# Tuning a minibinder against a thioredoxin-like fold protein

The surface this binder covers on its target, a thioredoxin-like fold domain-containing protein, consists of a short helix, the loops on either side and a neighbouring loop. It mixes hydrophobic side chains with small polar residues and exposed backbone.

Target sequence: MTKQNIKVLGSGCATCETLYNKVLAVAKEIEPTTEVEYSTDISKIVELGAMSSPVFAINDKIITAGRIPDDEEIKTAILENSKI

Starting binder, a three-helix minibinder of 67 residues: SPPEAARRRRIRRILRRIARKMMRRQGRPPGEADEDEIDRIVDEYYAMFEAQGYDEEDLRRLLRLVD

Computed backbone of the complex, before any changes:
Amino acid sequence: MTKQNIKVLGSGCATCETLYNKVLAVAKEIEPTTEVEYSTDISKIVELGAMSSPVFAINDKIITAGRIPDDEEIKTAILENSKI
Amino acid sequence: SPPEAARRRRIRRILRRIARKMMRRQGRPPGEADEDEIDRIVDEYYAMFEAQGYDEEDLRRLLRLVD
Repeated sequence: MTKQNIKVLGSGCATCETLYNKVLAVAKEIEPTTEVEYSTDISKIVELGAMSSPVFAINDKIITAGRIPDDEEIKTAILENSKI
Repeated sequence: SPPEAARRRRIRRILRRIARKMMRRQGRPPGEADEDEIDRIVDEYYAMFEAQGYDEEDLRRLLRLVD
């Protein structure tokens, strides 16, 4: 319904919230109007095919799972998956 | 408690089926050598299931979605 779909999925732990805040900060640095979805819904994690958490996904494609990427990794992923 | 342990076993059995389905969707059909990986996946899913507060009906609904 909007531009690229950026999601952070996890169990709601501090690590998952840390990932969300990192992704949001990097995304807004690239495009201030960017929204990042944060969800603890296991059905979304399973539907994406993720087998560990936390999950960073763009346009229903898993970017990382089970670890927190650094800022450069996040930026590259967002730029490479930025399509109108 | 024993009733909670039985519920946990039923939930984990369902999650194991989900994990195997996901491996097949990724082109990685599970073999006997993958049992340790499946156990790790089930542990991750179970932790998320507990944090979310899902009941068994939610989990069976999830099974249908991944078919």

All structures and outcomes here come from computed predictions, and real binding may differ. Each candidate is built from and compared with the incumbent, the best design so far. Substitutions are always in the binder, and target residues are identified as such.

## Y45S/M48I

Both positions lie in helix 2. Y45 rests on target I42 and V46 and hydrogen-bonds to the backbone of target A50, while M48 touches target S11, I42 and I45. Is binding better after Y45S/M48I?

No, it is predicted to be worse, and the candidate has no reliable placement on the target. Losing a ring and introducing a branched side chain could each disturb hydrophobic packing, but their effects cannot be separated.

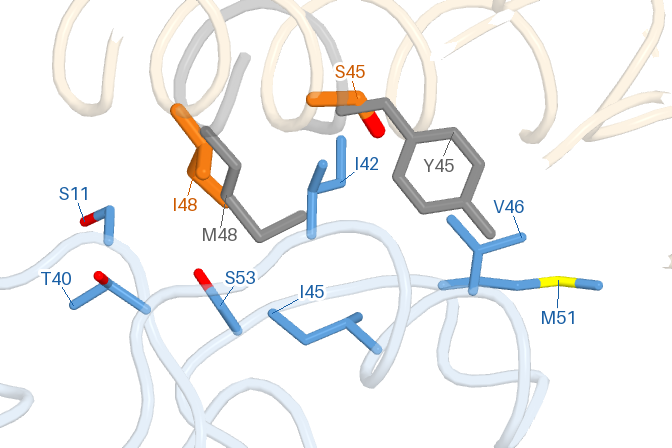
Y45S/M48I overlaid on the earlier pose near target S11, I42, I45 and V46, with old side chains gray, new ones orange and target residues blue. Only one of the repeated predictions is pictured each time, with dashes for its possible hydrogen bonds; only those that persist from model to model count as bonds in the text.

## Y54F

Y54, in the loop after helix 2, hydrogen-bonds to target D41 and leans on target I42. What would you expect Y54F to do to binding?

It probably weakens it, and the modelled pose becomes uncertain. Phenylalanine lacks only the hydroxyl, which suggests that the bond to the target's aspartate matters.

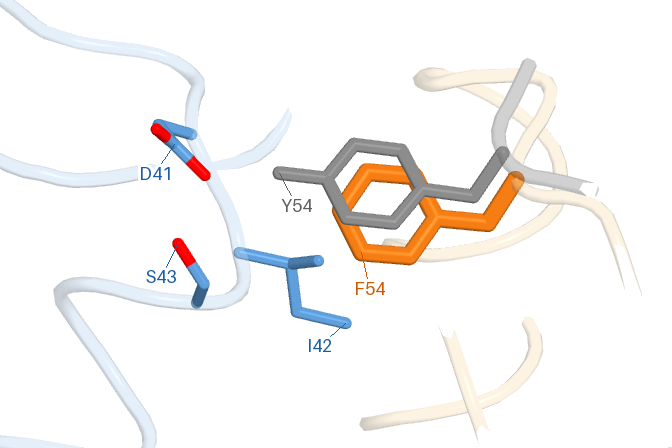
Y54F beside target D41, I42 and S43.

## E44H/L65N

E44 in helix 2 touches target S52, and L65 in helix 3 grazes target E47. Is E44H/L65N beneficial, detrimental or neutral?

Detrimental, by prediction, with no dependable pose. Histidine may fit the target's serine loop poorly, or asparagine may destabilize helix 3.

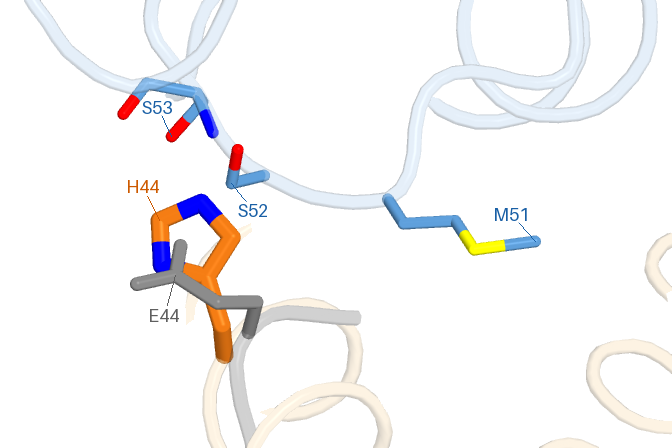
E44H overlaid on the earlier pose near target M51, S52 and S53.

## I41P

I41 in helix 2 lies against target M51. Would I41P make the complex more or less stable?

Less stable, the prediction says, and the binder's position is unresolved. Proline lacks the backbone NH that a helix needs, so it probably distorts this stretch.

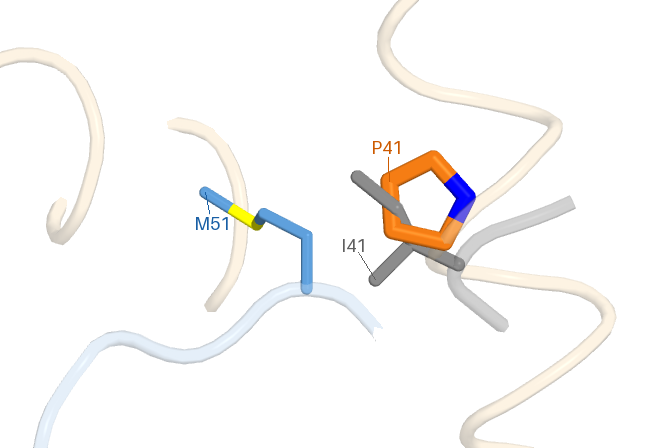
I41P next to target M51.

## M22W/Q26E

In helix 1, M22 covers target V46 and G49, and Q26 hydrogen-bonds to the backbone of target G49. True or false: with M22W/Q26E, the candidate binds less well than the incumbent?

True, as modelled, and no convincing pose emerges. Tryptophan may be too bulky, and glutamate cannot donate a hydrogen bond as glutamine can. Either could be responsible.

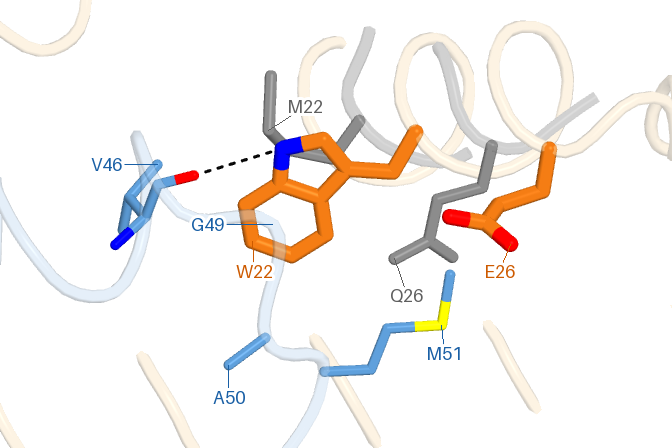
M22W/Q26E near target V46, G49, A50 and M51.

## Y45F

Binder Y45 still contacts target I42 and V46 and bonds to the backbone of target A50. Does Y45F improve binding?

Yes, predicted binding is better, and this candidate becomes the incumbent. F45 gives up the hydrogen bond but touches target I42, I45 and V46, while binder E44 leaves target S52. This hydrophobic patch seems to suit a plain ring better than one with a polar tip.

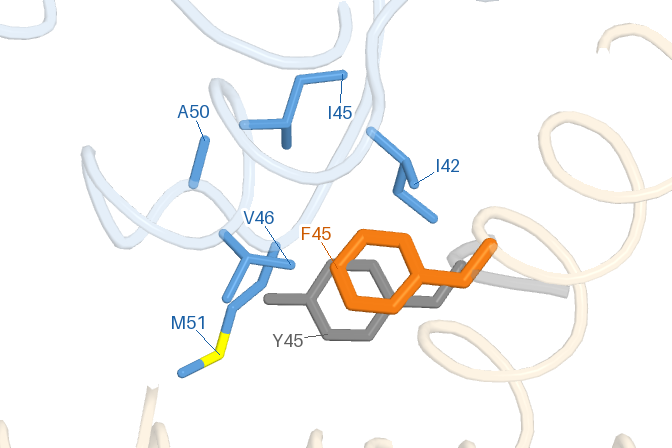
Y45F among target I42, I45, V46 and A50.

## F45M

The new F45 sits on target I42, I45 and V46. What, if anything, should F45M do to binding strength?

The expected effect is weaker binding, with no well-defined pose. Methionine is hydrophobic too, but its flexible chain probably cannot replace a broad, rigid ring.

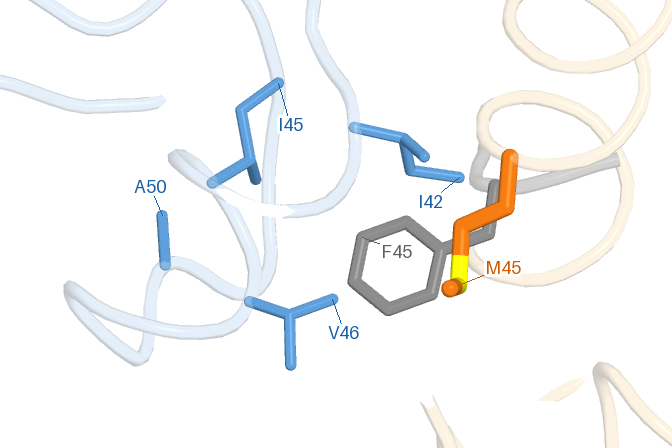
F45M facing target I42, I45 and V46.

## V66L

V66, near the end of helix 3, only brushes target V46. Would you call V66L helpful, harmful or neutral?

Neutral in the prediction, so V66 stays. Leucine does reach target V46, but binder L65 loses contact with target E47, and the two changes may cancel.

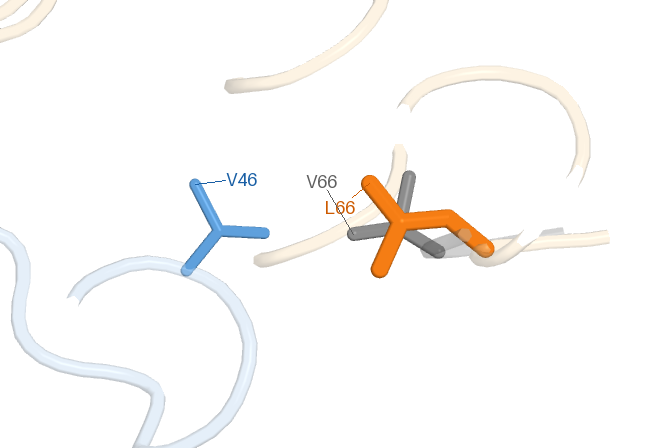
V66L beside target V46.

## F45L

F45 spans target I42, I45 and V46. With F45L, does the complex gain or lose stability?

It is predicted to lose stability. L45 touches only target I42, and binder Q52 loses a hydrogen bond to the backbone of target T40. Leucine appears too small to span the patch, further evidence that an aromatic ring suits this position.

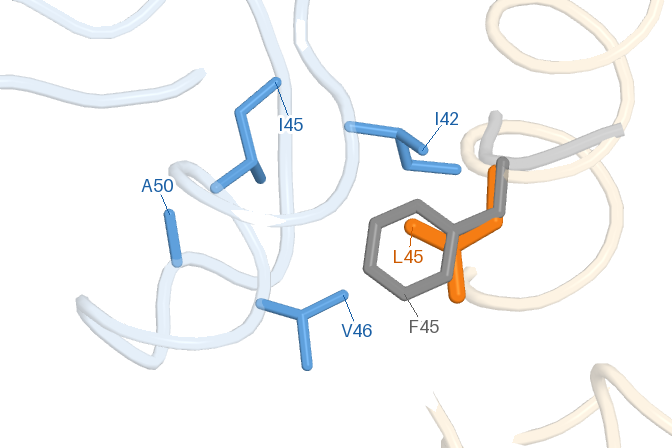
F45L near target I42, I45 and V46.

## R28T

R28, in the loop after helix 1, makes marginal contact with target M51. Is it true that R28T leaves the binder weaker than the incumbent?

No, computed binding is about the same, and R28 is kept. T28 makes no lasting target contact. Binder E44 and Q52 gain contacts with target S52 and S11, while binder I18 and F45 lose those with target V46 and I45, apparently an even trade.

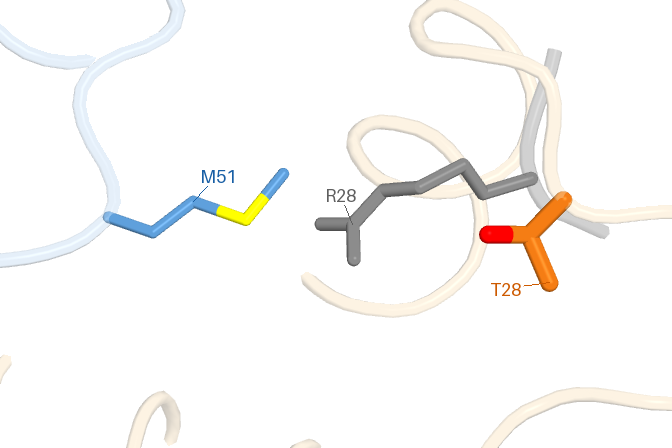
R28T near target M51.

## L62N

L62 in helix 3 rests against target S43. Is binding better after L62N, or not?

It is predicted to be far worse, without a trustworthy pose. Asparagine is polar and a poorer helix former, so it may undermine both the contact and the helix presenting it.

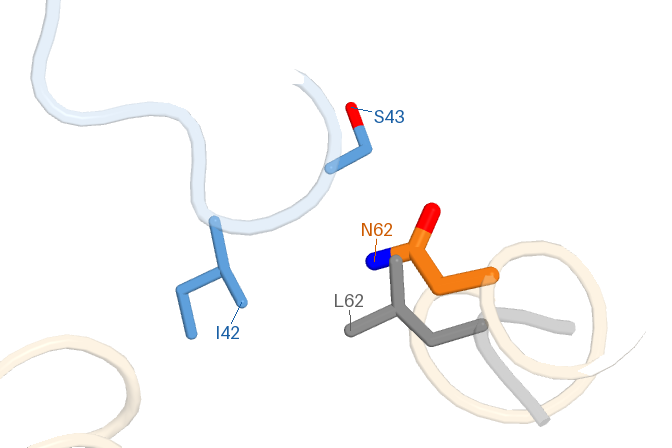
L62N opposite target I42 and S43.

## M48Q

M48 reaches target S11, I42 and I45. What do you expect from M48Q?

Much weaker binding is predicted, and the binder finds no settled position. Glutamine is similar in length, so the likely problem is a polar amide placed against the target's isoleucines.

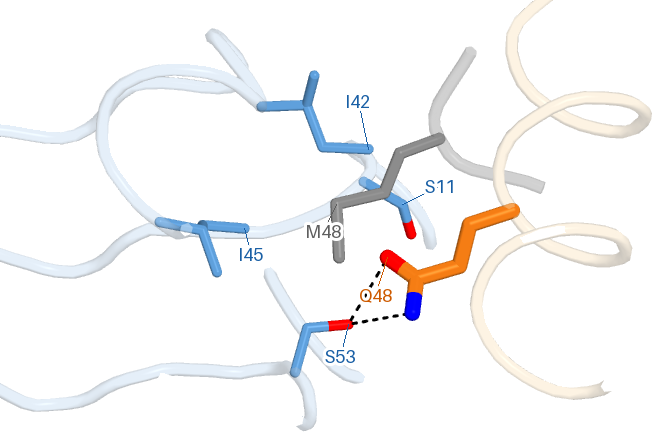
M48Q among target S11, I42 and I45.

## I41T

Binder I41 makes a nonpolar contact with target M51. Is I41T beneficial, detrimental or neutral?

The prediction is beneficial, making this the incumbent. T41 still touches target M51 and now hydrogen-bonds to its backbone. Elsewhere, binder L65 gains contact with target S43, and binder Q52 loses its bond to the backbone of target T40. Threonine is branched like isoleucine, and its hydroxyl probably helps by pairing with the exposed loop.

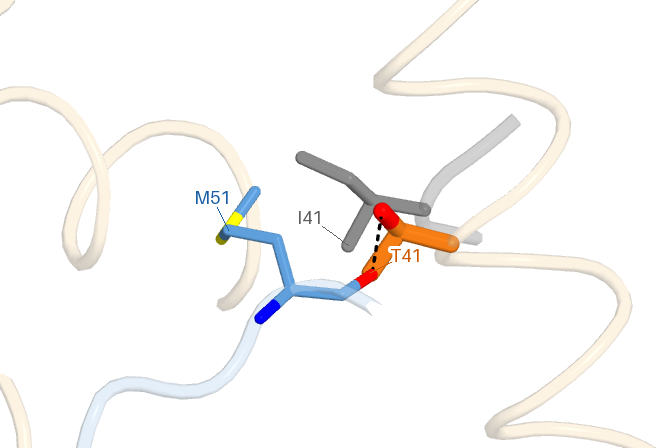
I41T against target M51.

## Q52G

Q52, just past helix 2, touches and hydrogen-bonds to target T40. Would the complex be more or less stable with Q52G?

More stable, as computed, and the substitution is carried forward. G52 scarcely reaches target T40, but binder A51 now meets target S11 and T40, and binder Y54 settles against target D41. Some contacts with target I42 and S43 are lost. Glycine may ease the turn and let its neighbours move closer.

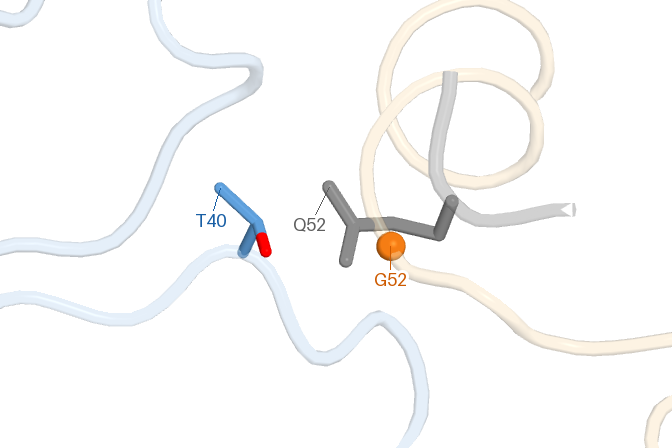
Q52G beside target T40.

## L62A

L62 now contacts target S43 and V46. True or false: L62A binds less well than the incumbent?

True, and the predicted loss is large. A62 touches only target V46. Binder A51 loses its contacts, binder Y54 loses its bond to target D41, and binder D58 comes near that same negative charge. New contacts with target T40 and S53 evidently do not compensate. Since alanine and asparagine both fare badly, leucine's hydrophobic bulk probably holds this side in place.

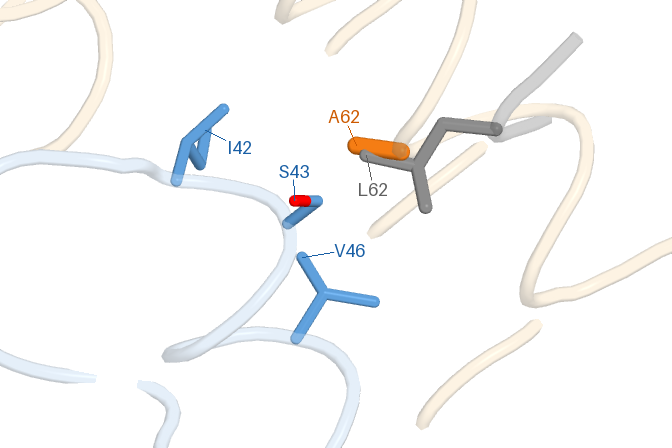
L62A near target I42, S43 and V46.

## Q26I/M48L

Q26 bonds to the backbone of target G49, and M48 contacts target G10, S11, T40 and I45. Does Q26I/M48L give better binding?

No, modelled binding is far worse. L48 keeps those contacts and binder R25 gains a bond to the backbone of target V46, but I26 has no stable target contact. Its lost hydrogen bond is a plausible cause, though leucine's different shape may also contribute.

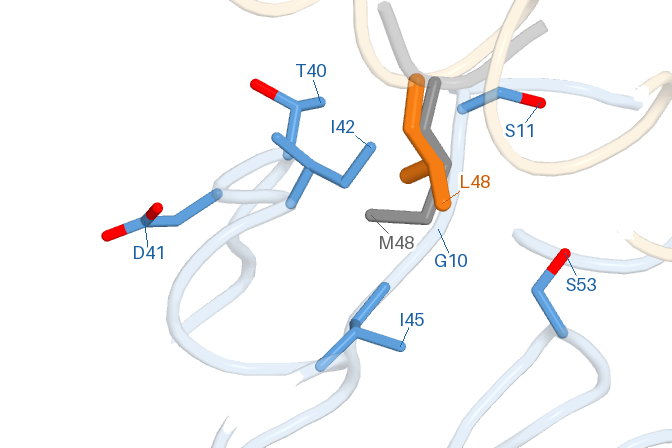
M48L among target G10, S11, T40 and I45.

## K21R/E44D

K21 in helix 1 has no regular target contact. E44 touches target S52 and bonds to the backbone of target S53. How would you expect K21R/E44D to affect binding?

It probably strengthens it, and both substitutions enter the incumbent. R21 also stays clear of the target, while D44 keeps the backbone bond and rests on target S53 instead of S52. The shorter acid may fit more snugly, but arginine could help indirectly, so neither can take the credit alone.

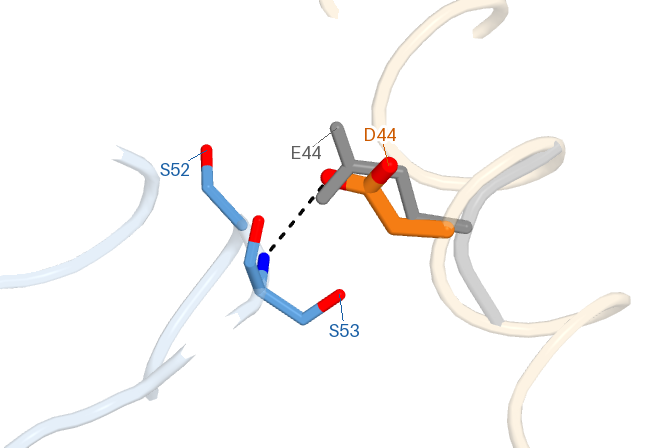
E44D beside target S52 and S53.

## T41I

T41 touches target M51 and bonds to its backbone. Is restoring isoleucine with T41I helpful, harmful or neutral?

Very harmful, by prediction. I41 keeps the contact without the hydrogen bond, and binder D44 no longer rests on target S53. This reversal supports the idea that the threonine hydroxyl secures the loop.

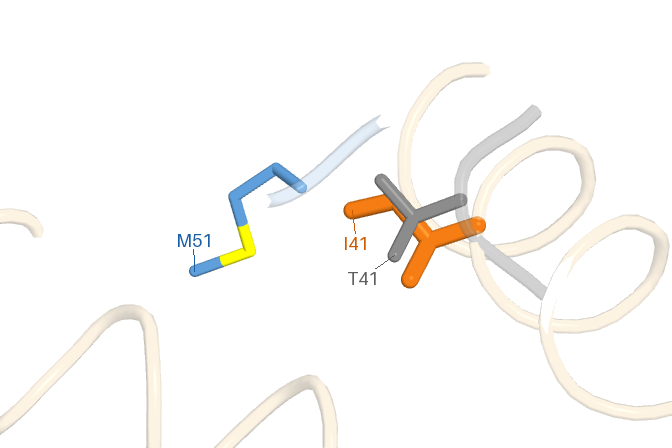
T41I against target M51.

## Y54F

In this incumbent, Y54 hydrogen-bonds to target D41 and S43 and lies against target D41 and I42. Would Y54F now make the complex more or less stable?

It is predicted to be far less stable. F54 retains only target I42. Binder A51 loses target S11 and T40, and binder L59 loses target I42. The hydroxyl appears to anchor the surrounding contacts as well as its own.

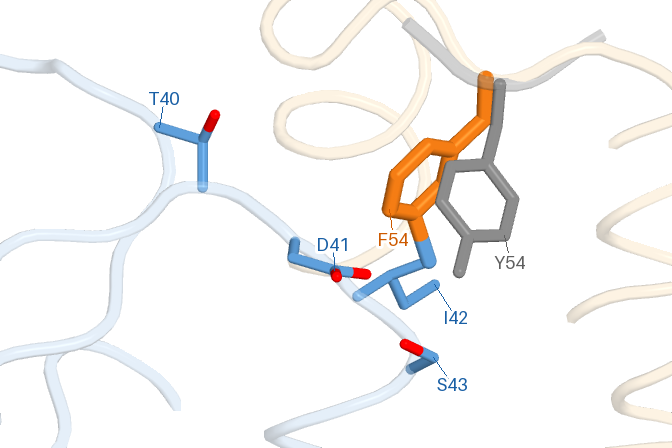
Y54F near target T40, D41, I42 and S43.

## The resulting design

The best design carries K21R/I41T/E44D/Y45F/Q52G. It is predicted to bind far better than the starting binder, with a confidently modelled interface.

Final sequence: SPPEAARRRRIRRILRRIARRMMRRQGRPPGEADEDEIDRTVDDFYAMFEAGGYDEEDLRRLLRLVD

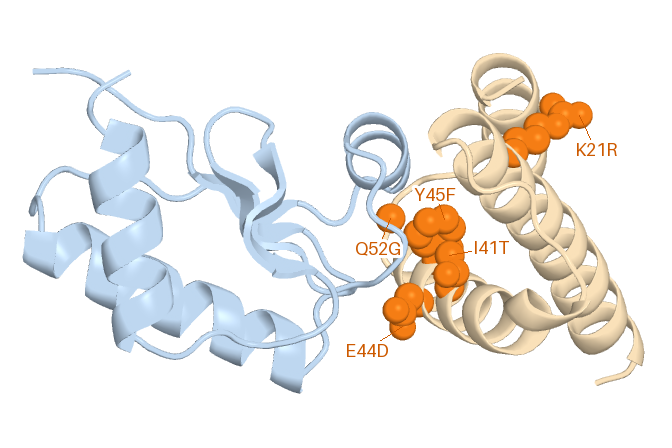
The final complex, with the target pale blue, the binder pale orange and side chains that differ from the start as orange spheres.

## What this target wants from a binder

The predictions favor hydrophobic cover for the target's I42, I45 and V46. On the binder, that means phenylalanine at 45, methionine at 48 and leucine at 62, supported by I18, M22 and L59, with M22 and M23 also covering target M51.

Around that patch, they favor well-placed hydrogen bonds. Binder T41 pairs with the backbone of target M51, and binder Y54 with target D41 and S43. Binder Q26 and D44 bond to the backbone of target G49 and S53, although neither position was varied alone. Glycine at binder position 52 seems to let A51 approach the target.

The predictions argue against proline at binder position 41, methionine or leucine at 45, glutamine at 48, small or polar residues at 62, and removing the hydroxyl at 41 or 54. A hydroxyl's value seems to depend on its surroundings: the same tyrosine-to-phenylalanine substitution is favored against the target's hydrophobic patch and disfavored beside its aspartate and serine.